Researcher: The target is an autophagy-related protein from a flowering plant. Its site spans a helical face and a neighbouring strand, with hydrophobic patches among many lysines and arginines.

Target sequence: MFFCEWLLRYLSRFCLLSKFFILISEKRQAEASRIREKYPDRIPVIVEKAERSAIPDIDKKKYLVPADLTVGQFVYVIRKRINLSAEKAIFMFVNNTLPPTASMMSTIYEAHRDEDGYLYMMYNGENTFGSSYDDMLVD

Starting minibinder, 93 residues: GEEEEGESEADREAREAREELGGSPEEAEDILERMESANLEELVELLVDAVWYAFIDDYEEVGRRLFELAEENEDDEEGLREALREEIESLLQ

The two are predicted to dock like this:
Amino acid sequence: MFFCEWLLRYLSRFCLLSKFFILISEKRQAEASRIREKYPDRIPVIVEKAERSAIPDIDKKKYLVPADLTVGQFVYVIRKRINLSAEKAIFMFVNNTLPPTASMMSTIYEAHRDEDGYLYMMYNGENTFGSSYDDMLVD
Amino acid sequence: GEEEEGESEADREAREAREELGGSPEEAEDILERMESANLEELVELLVDAVWYAFIDDYEEVGRRLFELAEENEDDEEGLREALREEIESLLQ
């Protein structure tokens, strides 16, 4: 009896959590869909800082960029958003690779968009994506 | 012509997206009004709406907080509802 009651209470909490994430997923997919329908010349982008990076955090992660904006132009936007000093480097990654700065965001989107309809990009102050894995292998 | 003002275009896009995605000032007042009589399941729906209104991207942290509130208020459904209302209100600020 007490074990069954504990299990039912645990499952009830899990059901609430499951409902939360199902609704979040539906909202995100609907968001990207509406954006693409209303603004077909725009690319929905989510930008995140690489883990263990010393580069400043960003206060806004969602962007809707012109499809013909280049990667290099978008890097400049992010640089300004985080107030990065002119002498400090920033690198923008897509799927753990550094896209060509002359590429249009639409080209990157078509090649790398997520199933939810967003393009995910990560920024770092170093061009060493995966350095934590290397740290594990090197003593 | 310096292209630094992607922020200003992004600010316009954020306002429009907020209005499209339920982030308008009217949505915040609607959420607050609906909370007063919401059951537990409806409060989770309103939590999602508040997360969307606030442009929060760390859903794992919000989900972790939801689970913590449920643990803290085990067998106290009214306490959990009140804790969820407080959480939602903090997101709408």

What are the comparisons based on?

Modeller: Every structure and outcome here is a computed prediction, with no experimental confirmation. Each design is compared with the running best, initially the starting binder.

Researcher: What do the binder substitutions V62E and E71G do?

Modeller: Predicted affinity holds steady, so neither is kept. In binder helix 4, glutamate rests against target F20 as valine did, and position 71 only grazes target R13 either way.

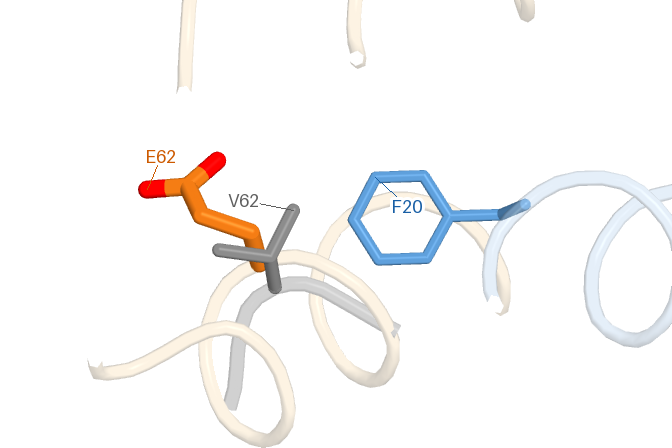
V62E beside target F20, with the old side chain gray, the new one orange and the target blue. These views use one predicted model apiece and draw its polar contacts as dashes; only those that persist from model to model count as bonds in the text.

Researcher: And E13F with A14R, in helix 1?

Modeller: The pair is predicted to improve binding and becomes the running best. Position 13 trades a salt bridge with target R42 for packing against target Y63, V65, P66, L69 and V77, a hydrophobic patch suited to phenylalanine. Arginine, where alanine had no lasting contact, reaches target K60 and Y63 and hydrogen-bonds to the K62 backbone. Either substitution could be responsible.

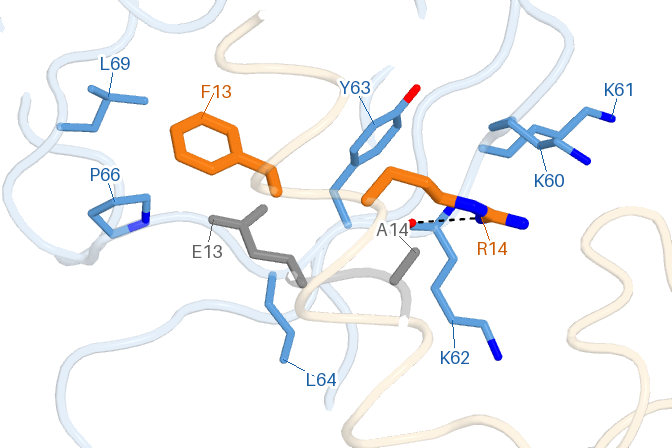
E13F and A14R with target K60, K62, Y63, P66 and L69.

Researcher: What about V44F and E45L, in helix 3?

Modeller: Computed binding drops sharply, with no reliable placement of the binder. Valine sat against target L16, K19 and F20, while glutamate touched L23 and paired with K19. Phenylalanine may be too bulky there, though the effects aren't separated.

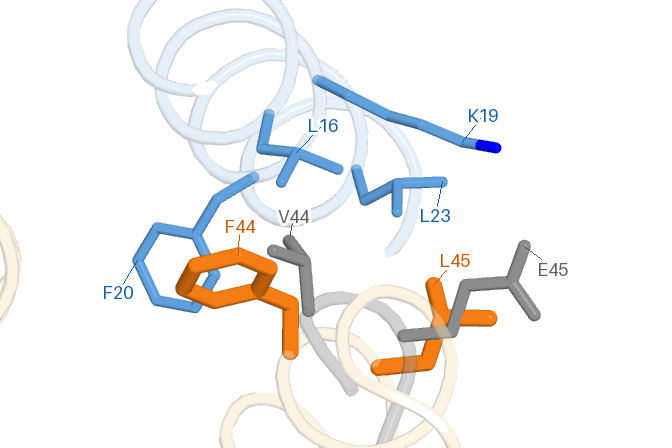
V44F and E45L with target L16, K19, F20 and L23.

Researcher: How does Y59E fare, in helix 4?

Modeller: Predicted affinity rises, and this substitution is carried forward. Tyrosine lay against target I24 and R28 and hydrogen-bonded to K62. Glutamate still touches I24 and forms salt bridges with R28 and K62, so complementary charge probably explains the gain.

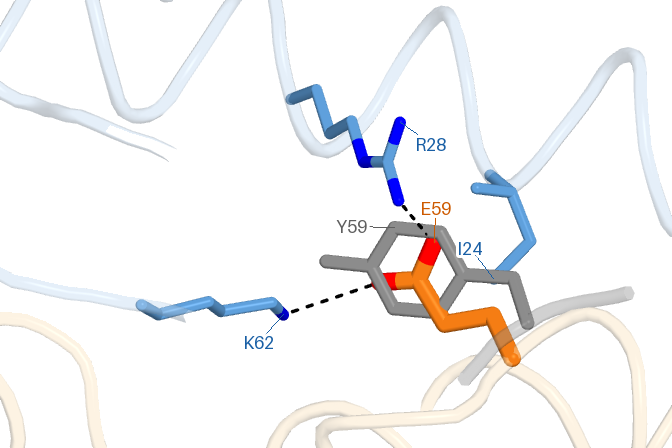
Y59E with target I24, R28 and K62.

Researcher: What happens with F13L and R14V?

Modeller: Computed binding hardly moves, so binder F13 and R14 stay. Leucine retains only target V77 from the hydrophobic patch. Valine loses the backbone hydrogen bond but touches target K60, Y63 and R81. The contacts don't explain why these losses cost so little.

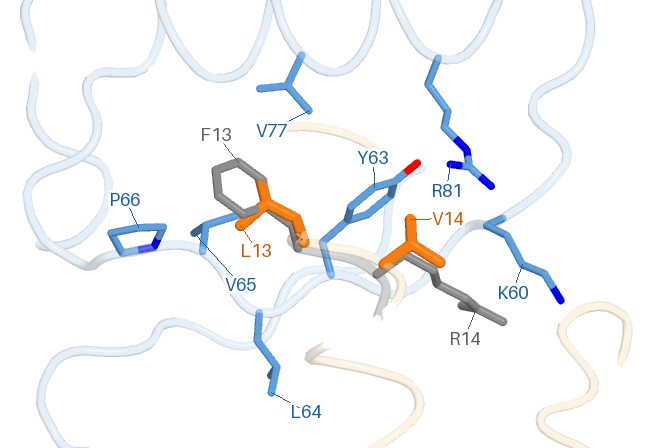
F13L and R14V with target K60, Y63, V77 and R81.

Researcher: And V48L with V62I?

Modeller: They are expected to hurt binding badly. In helix 3, position 48 keeps target F20, L23 and I24 but loses K27, while position 62 stays on F20. Both side chains grow beside the same ring, which suggests crowding.

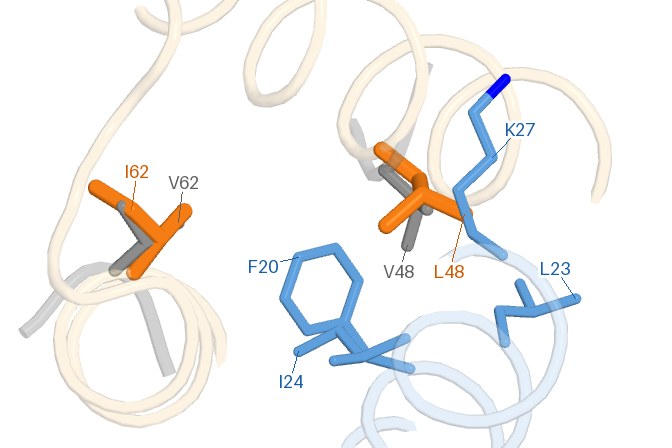
V48L and V62I with target F20, L23, I24 and K27.

Researcher: What of E41K and D49Y, in helix 3?

Modeller: Predicted affinity falls steeply, and the binding arrangement becomes uncertain. The original acids formed salt bridges with target K19 and K27, respectively. Removing both and adding a lysine plausibly mismatches this positive face.

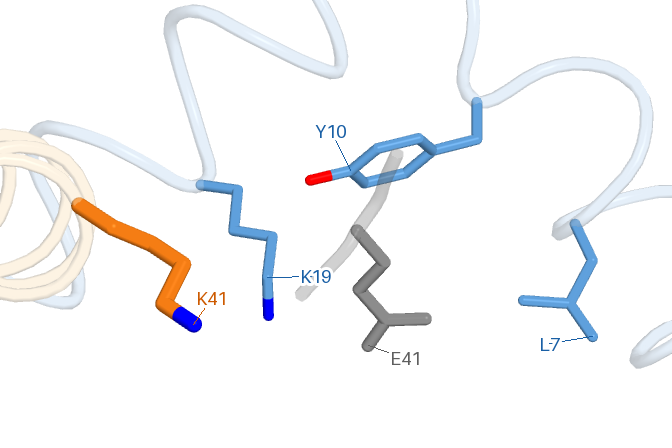
E41K with target L7, Y10 and K19.

Researcher: How about G63Y with E71G?

Modeller: These are predicted to impair binding severely, leaving no dependable complex. Binder G63 lay just within reach of target L17, F20 and F21, and E71 paired with target R13. Since E71G was tolerated in an earlier pairing, lack of room for tyrosine seems the likelier cause.

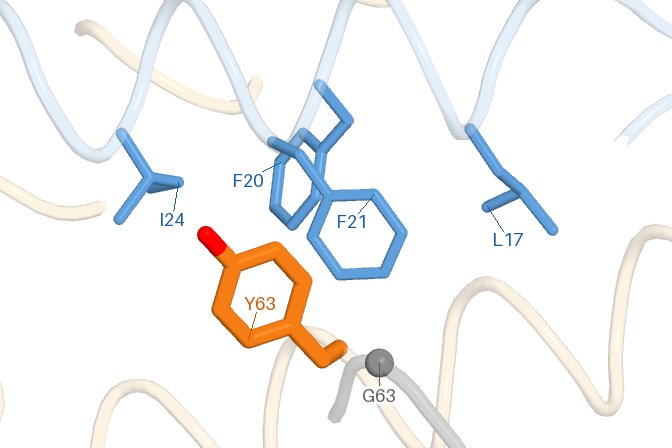
G63Y with target L17, F20, F21 and I24.

Researcher: And E45K with L80Y?

Modeller: Predicted affinity is essentially unchanged, and neither is adopted. Lysine keeps target L23 but gives up the K19 salt bridge. In helix 5, tyrosine settles against target L16, which leucine only brushed. The bridge may be dispensable, or the changes may offset each other.

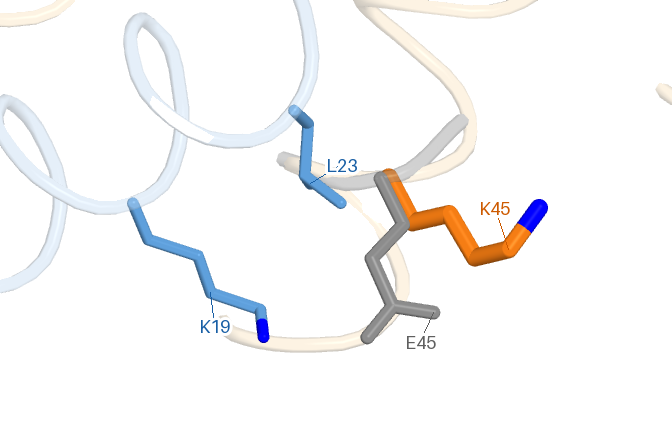
E45K with target K19 and L23.

Researcher: What does E41D do alone?

Modeller: Computed binding stays level, so the running best stands. The shorter acid still touches target K19 without forming the salt bridge, suggesting that this bridge contributes little.

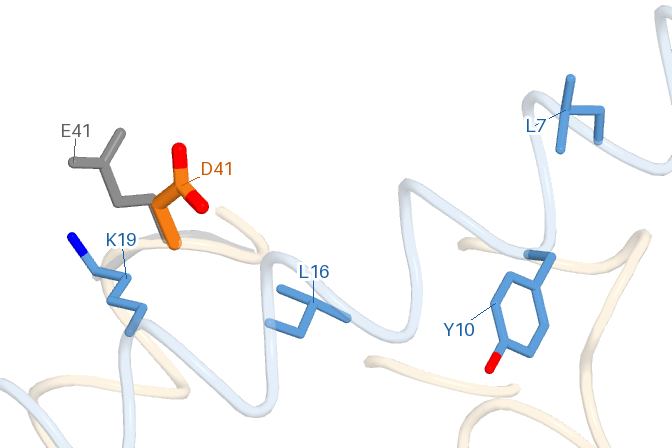
E41D with target L7, Y10, L16 and K19.

Researcher: What about L40F and F55L?

Modeller: Computed binding goes down a long way. Position 40, in helix 3, still meets target L16, and loop position 55 still meets target K62. Nearby packing shifts, with binder W52 leaving target I24, but the contacts offer no clear cause.

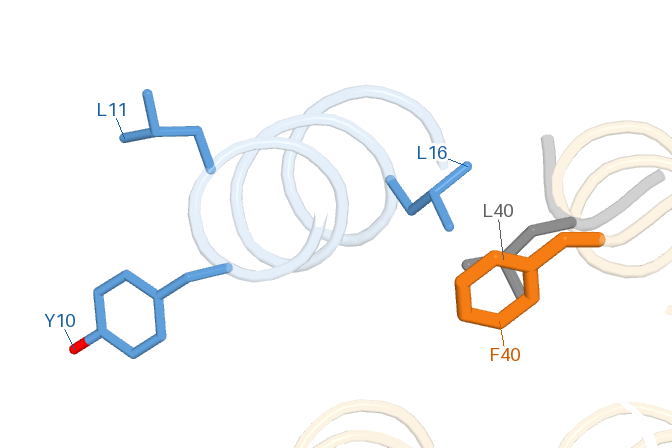
L40F with target Y10, L11 and L16.

Researcher: And I56V with E59R?

Modeller: The pair is predicted to impair binding greatly. Loop position 56 loses its backbone hydrogen bond to target K62. Arginine keeps target I24 but replaces glutamate's salt bridges with a positive charge beside target R28, so repulsion probably contributes.

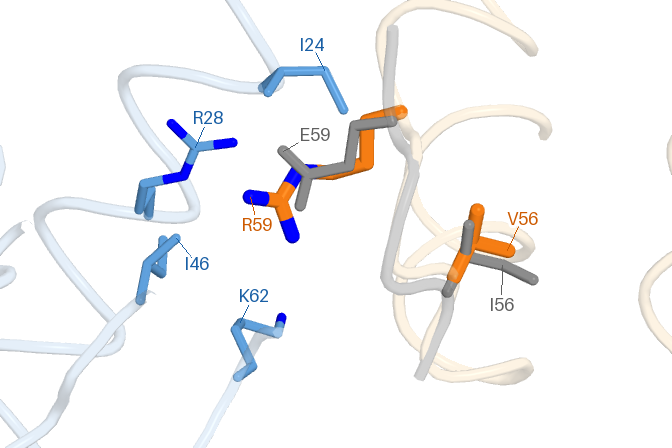
E59R and I56V with target I24, R28, I46 and K62.

Researcher: How do F13M and D57Y fare?

Modeller: Predicted affinity falls heavily. Methionine covers much the same patch as phenylalanine. Tyrosine stays against target K61 and K62 but lacks the loop aspartate's hydrogen bonds to their backbone. That loss is a plausible cause, though it isn't isolated.

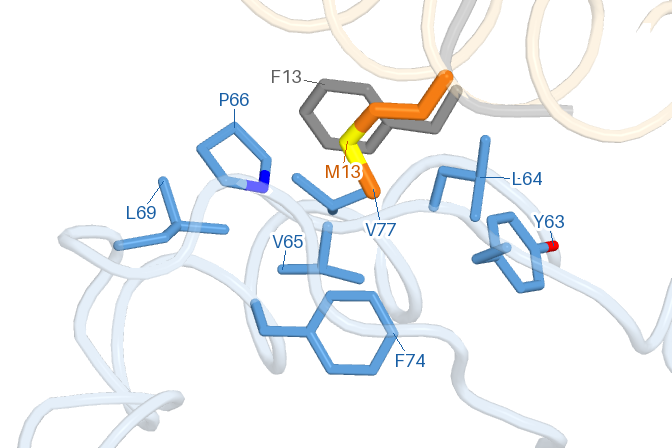
F13M with target Y63, V65, P66, F74 and V77.

Researcher: What about R14A with E59D?

Modeller: They are expected to hurt binding. Alanine keeps target K60 and Y63 but loses the hydrogen bond to the K62 backbone. Aspartate keeps target I24 and the R28 bridge, but not the K62 bridge. A looser hold around K62 may explain the decline.

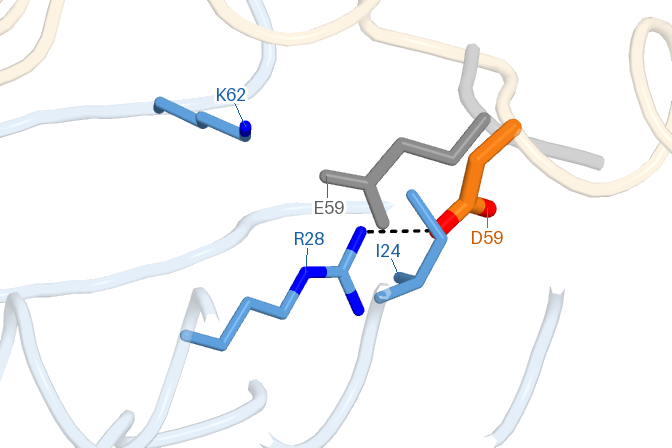
E59D with target I24, R28 and K62.

Researcher: And L66I with E74F?

Modeller: There is little change in predicted affinity, and neither is retained. Position 66, in helix 4, stays on target F20. Loop residue 74, formerly skimming target R13, now hydrogen-bonds to it through the backbone and lies against W6, R9 and Y10. Contacts lost elsewhere, including binder E60 with target F21, may cancel any benefit.

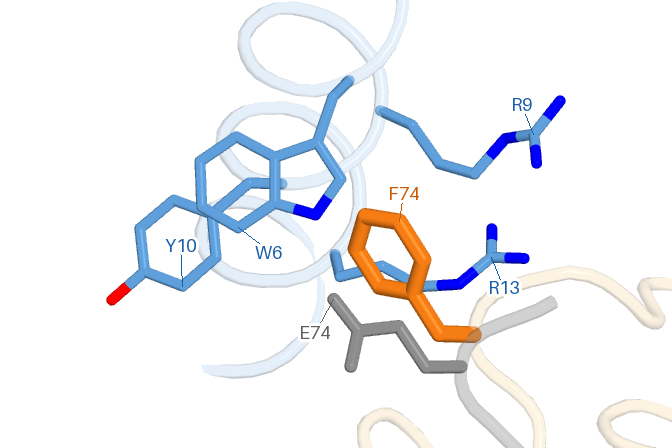
E74F with target W6, R9, Y10 and R13.

Researcher: What does W52F do, in helix 3?

Modeller: Computed binding goes up, making this the running best. Both rings contact target I24, K27, R28 and E31. The smaller one may fit more comfortably, but the contacts themselves don't explain the gain.

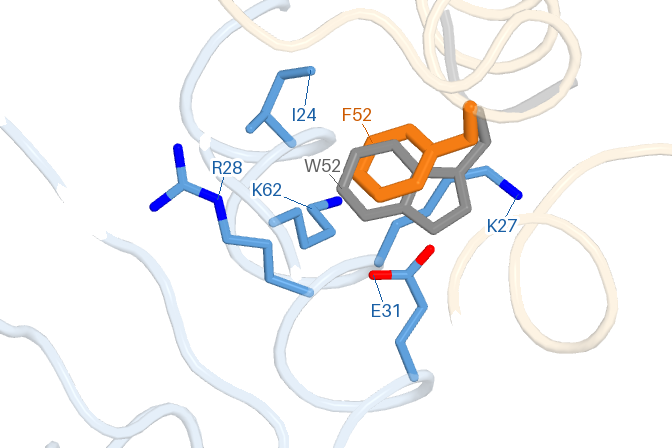
W52F with target I24, K27, R28 and E31.

Researcher: How about A10L with E59L?

Modeller: The pair is expected to help binding, and both are kept. In helix 1, alanine touched only target R81, whereas leucine also reaches Y63, V77 and I78. Position 59 keeps target I24 and gives up the R28 salt bridge. Added hydrophobic burial may outweigh that loss, though neither substitution can be credited alone.

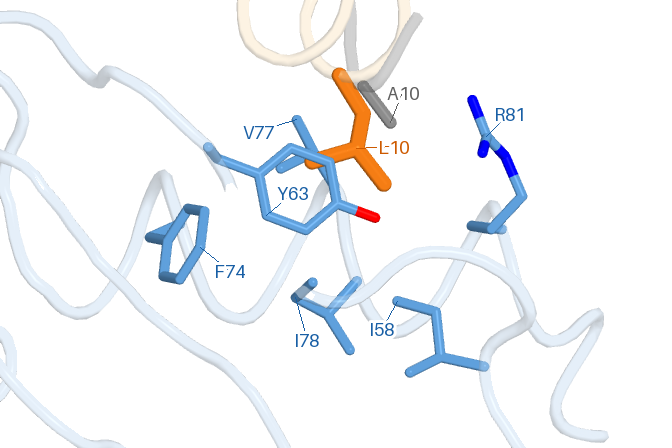
A10L with target Y63, V77, I78 and R81.

Researcher: And L21Q with V44Y?

Modeller: Predicted affinity falls sharply, with no trustworthy binding geometry. The helix 1 leucine lay against target E31 and I35, and the valine against L16 and F20. Added polarity at 21 or bulk at 44 could be responsible, the latter echoing the design containing V44F.

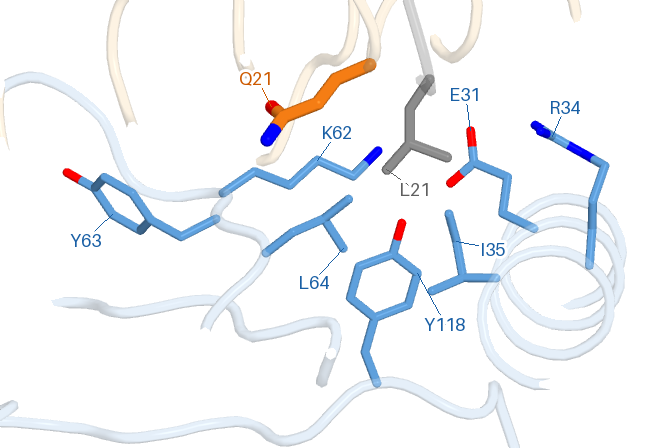
L21Q with target E31, R34 and I35.

Researcher: What happens with S8Y and F52R?

Modeller: Computed binding goes far down, and the binder's position is unresolved. The loop serine scarcely reached target R81, while phenylalanine nestled among target I24, K27, R28 and E31. Arginine might be repelled by K27 and R28, although tyrosine could also interfere.

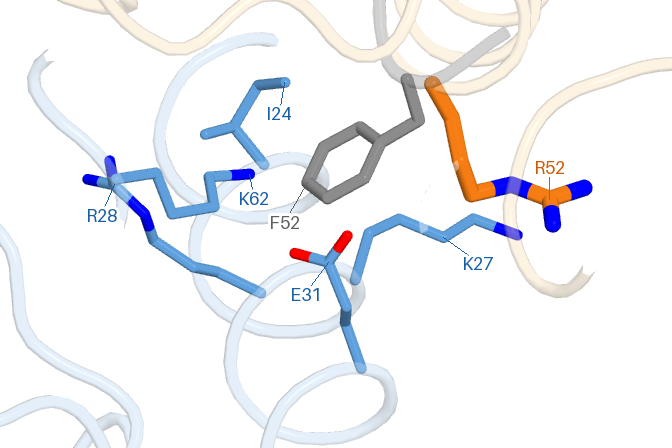
F52R with target I24, K27, R28 and E31.

Researcher: Which design is best overall?

Modeller: The one carrying A10L, E13F, A14R, W52F and Y59L. Its predicted binding is far better than the starting binder's, and its interface is modelled with confidence.

Final sequence: GEEEEGESELDRFRREAREELGGSPEEAEDILERMESANLEELVELLVDAVFYAFIDDLEEVGRRLFELAEENEDDEEGLREALREEIESLLQ

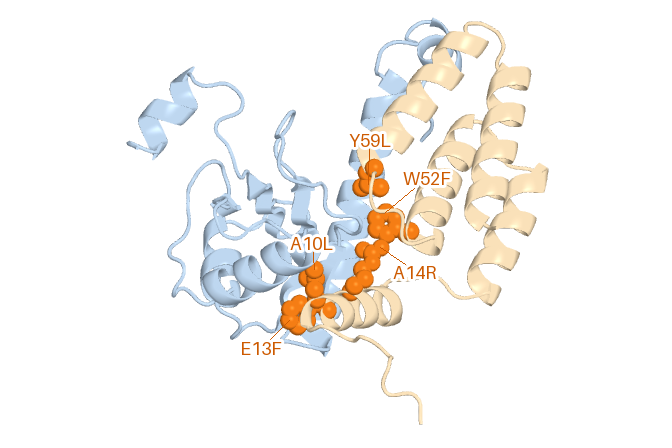
The final complex, with the target pale blue, the binder pale orange and side chains changed from the start as orange spheres.

Researcher: So what does this target want from a binder?

Modeller: The predictions favor hydrophobic side chains at binder positions 10 and 13, around target Y63, with binder R14 and D57 hydrogen-bonding to the nearby target backbone. On the helical face, they favor compact packing around target F20 by binder V44, L47, V48, V62 and L66, and phenylalanine over tryptophan at 52. Position 59 accepts glutamate or, alongside L10, leucine. Binder acids D11, E16, E20 and D49 pair with target R81, R42, K38 and K27, respectively.

The predictions argue against extra bulk at binder positions 44, 48 and 63, positive charge at 52 or 59, and giving up D57's hydrogen bonds, although each of these warnings rests on paired substitutions.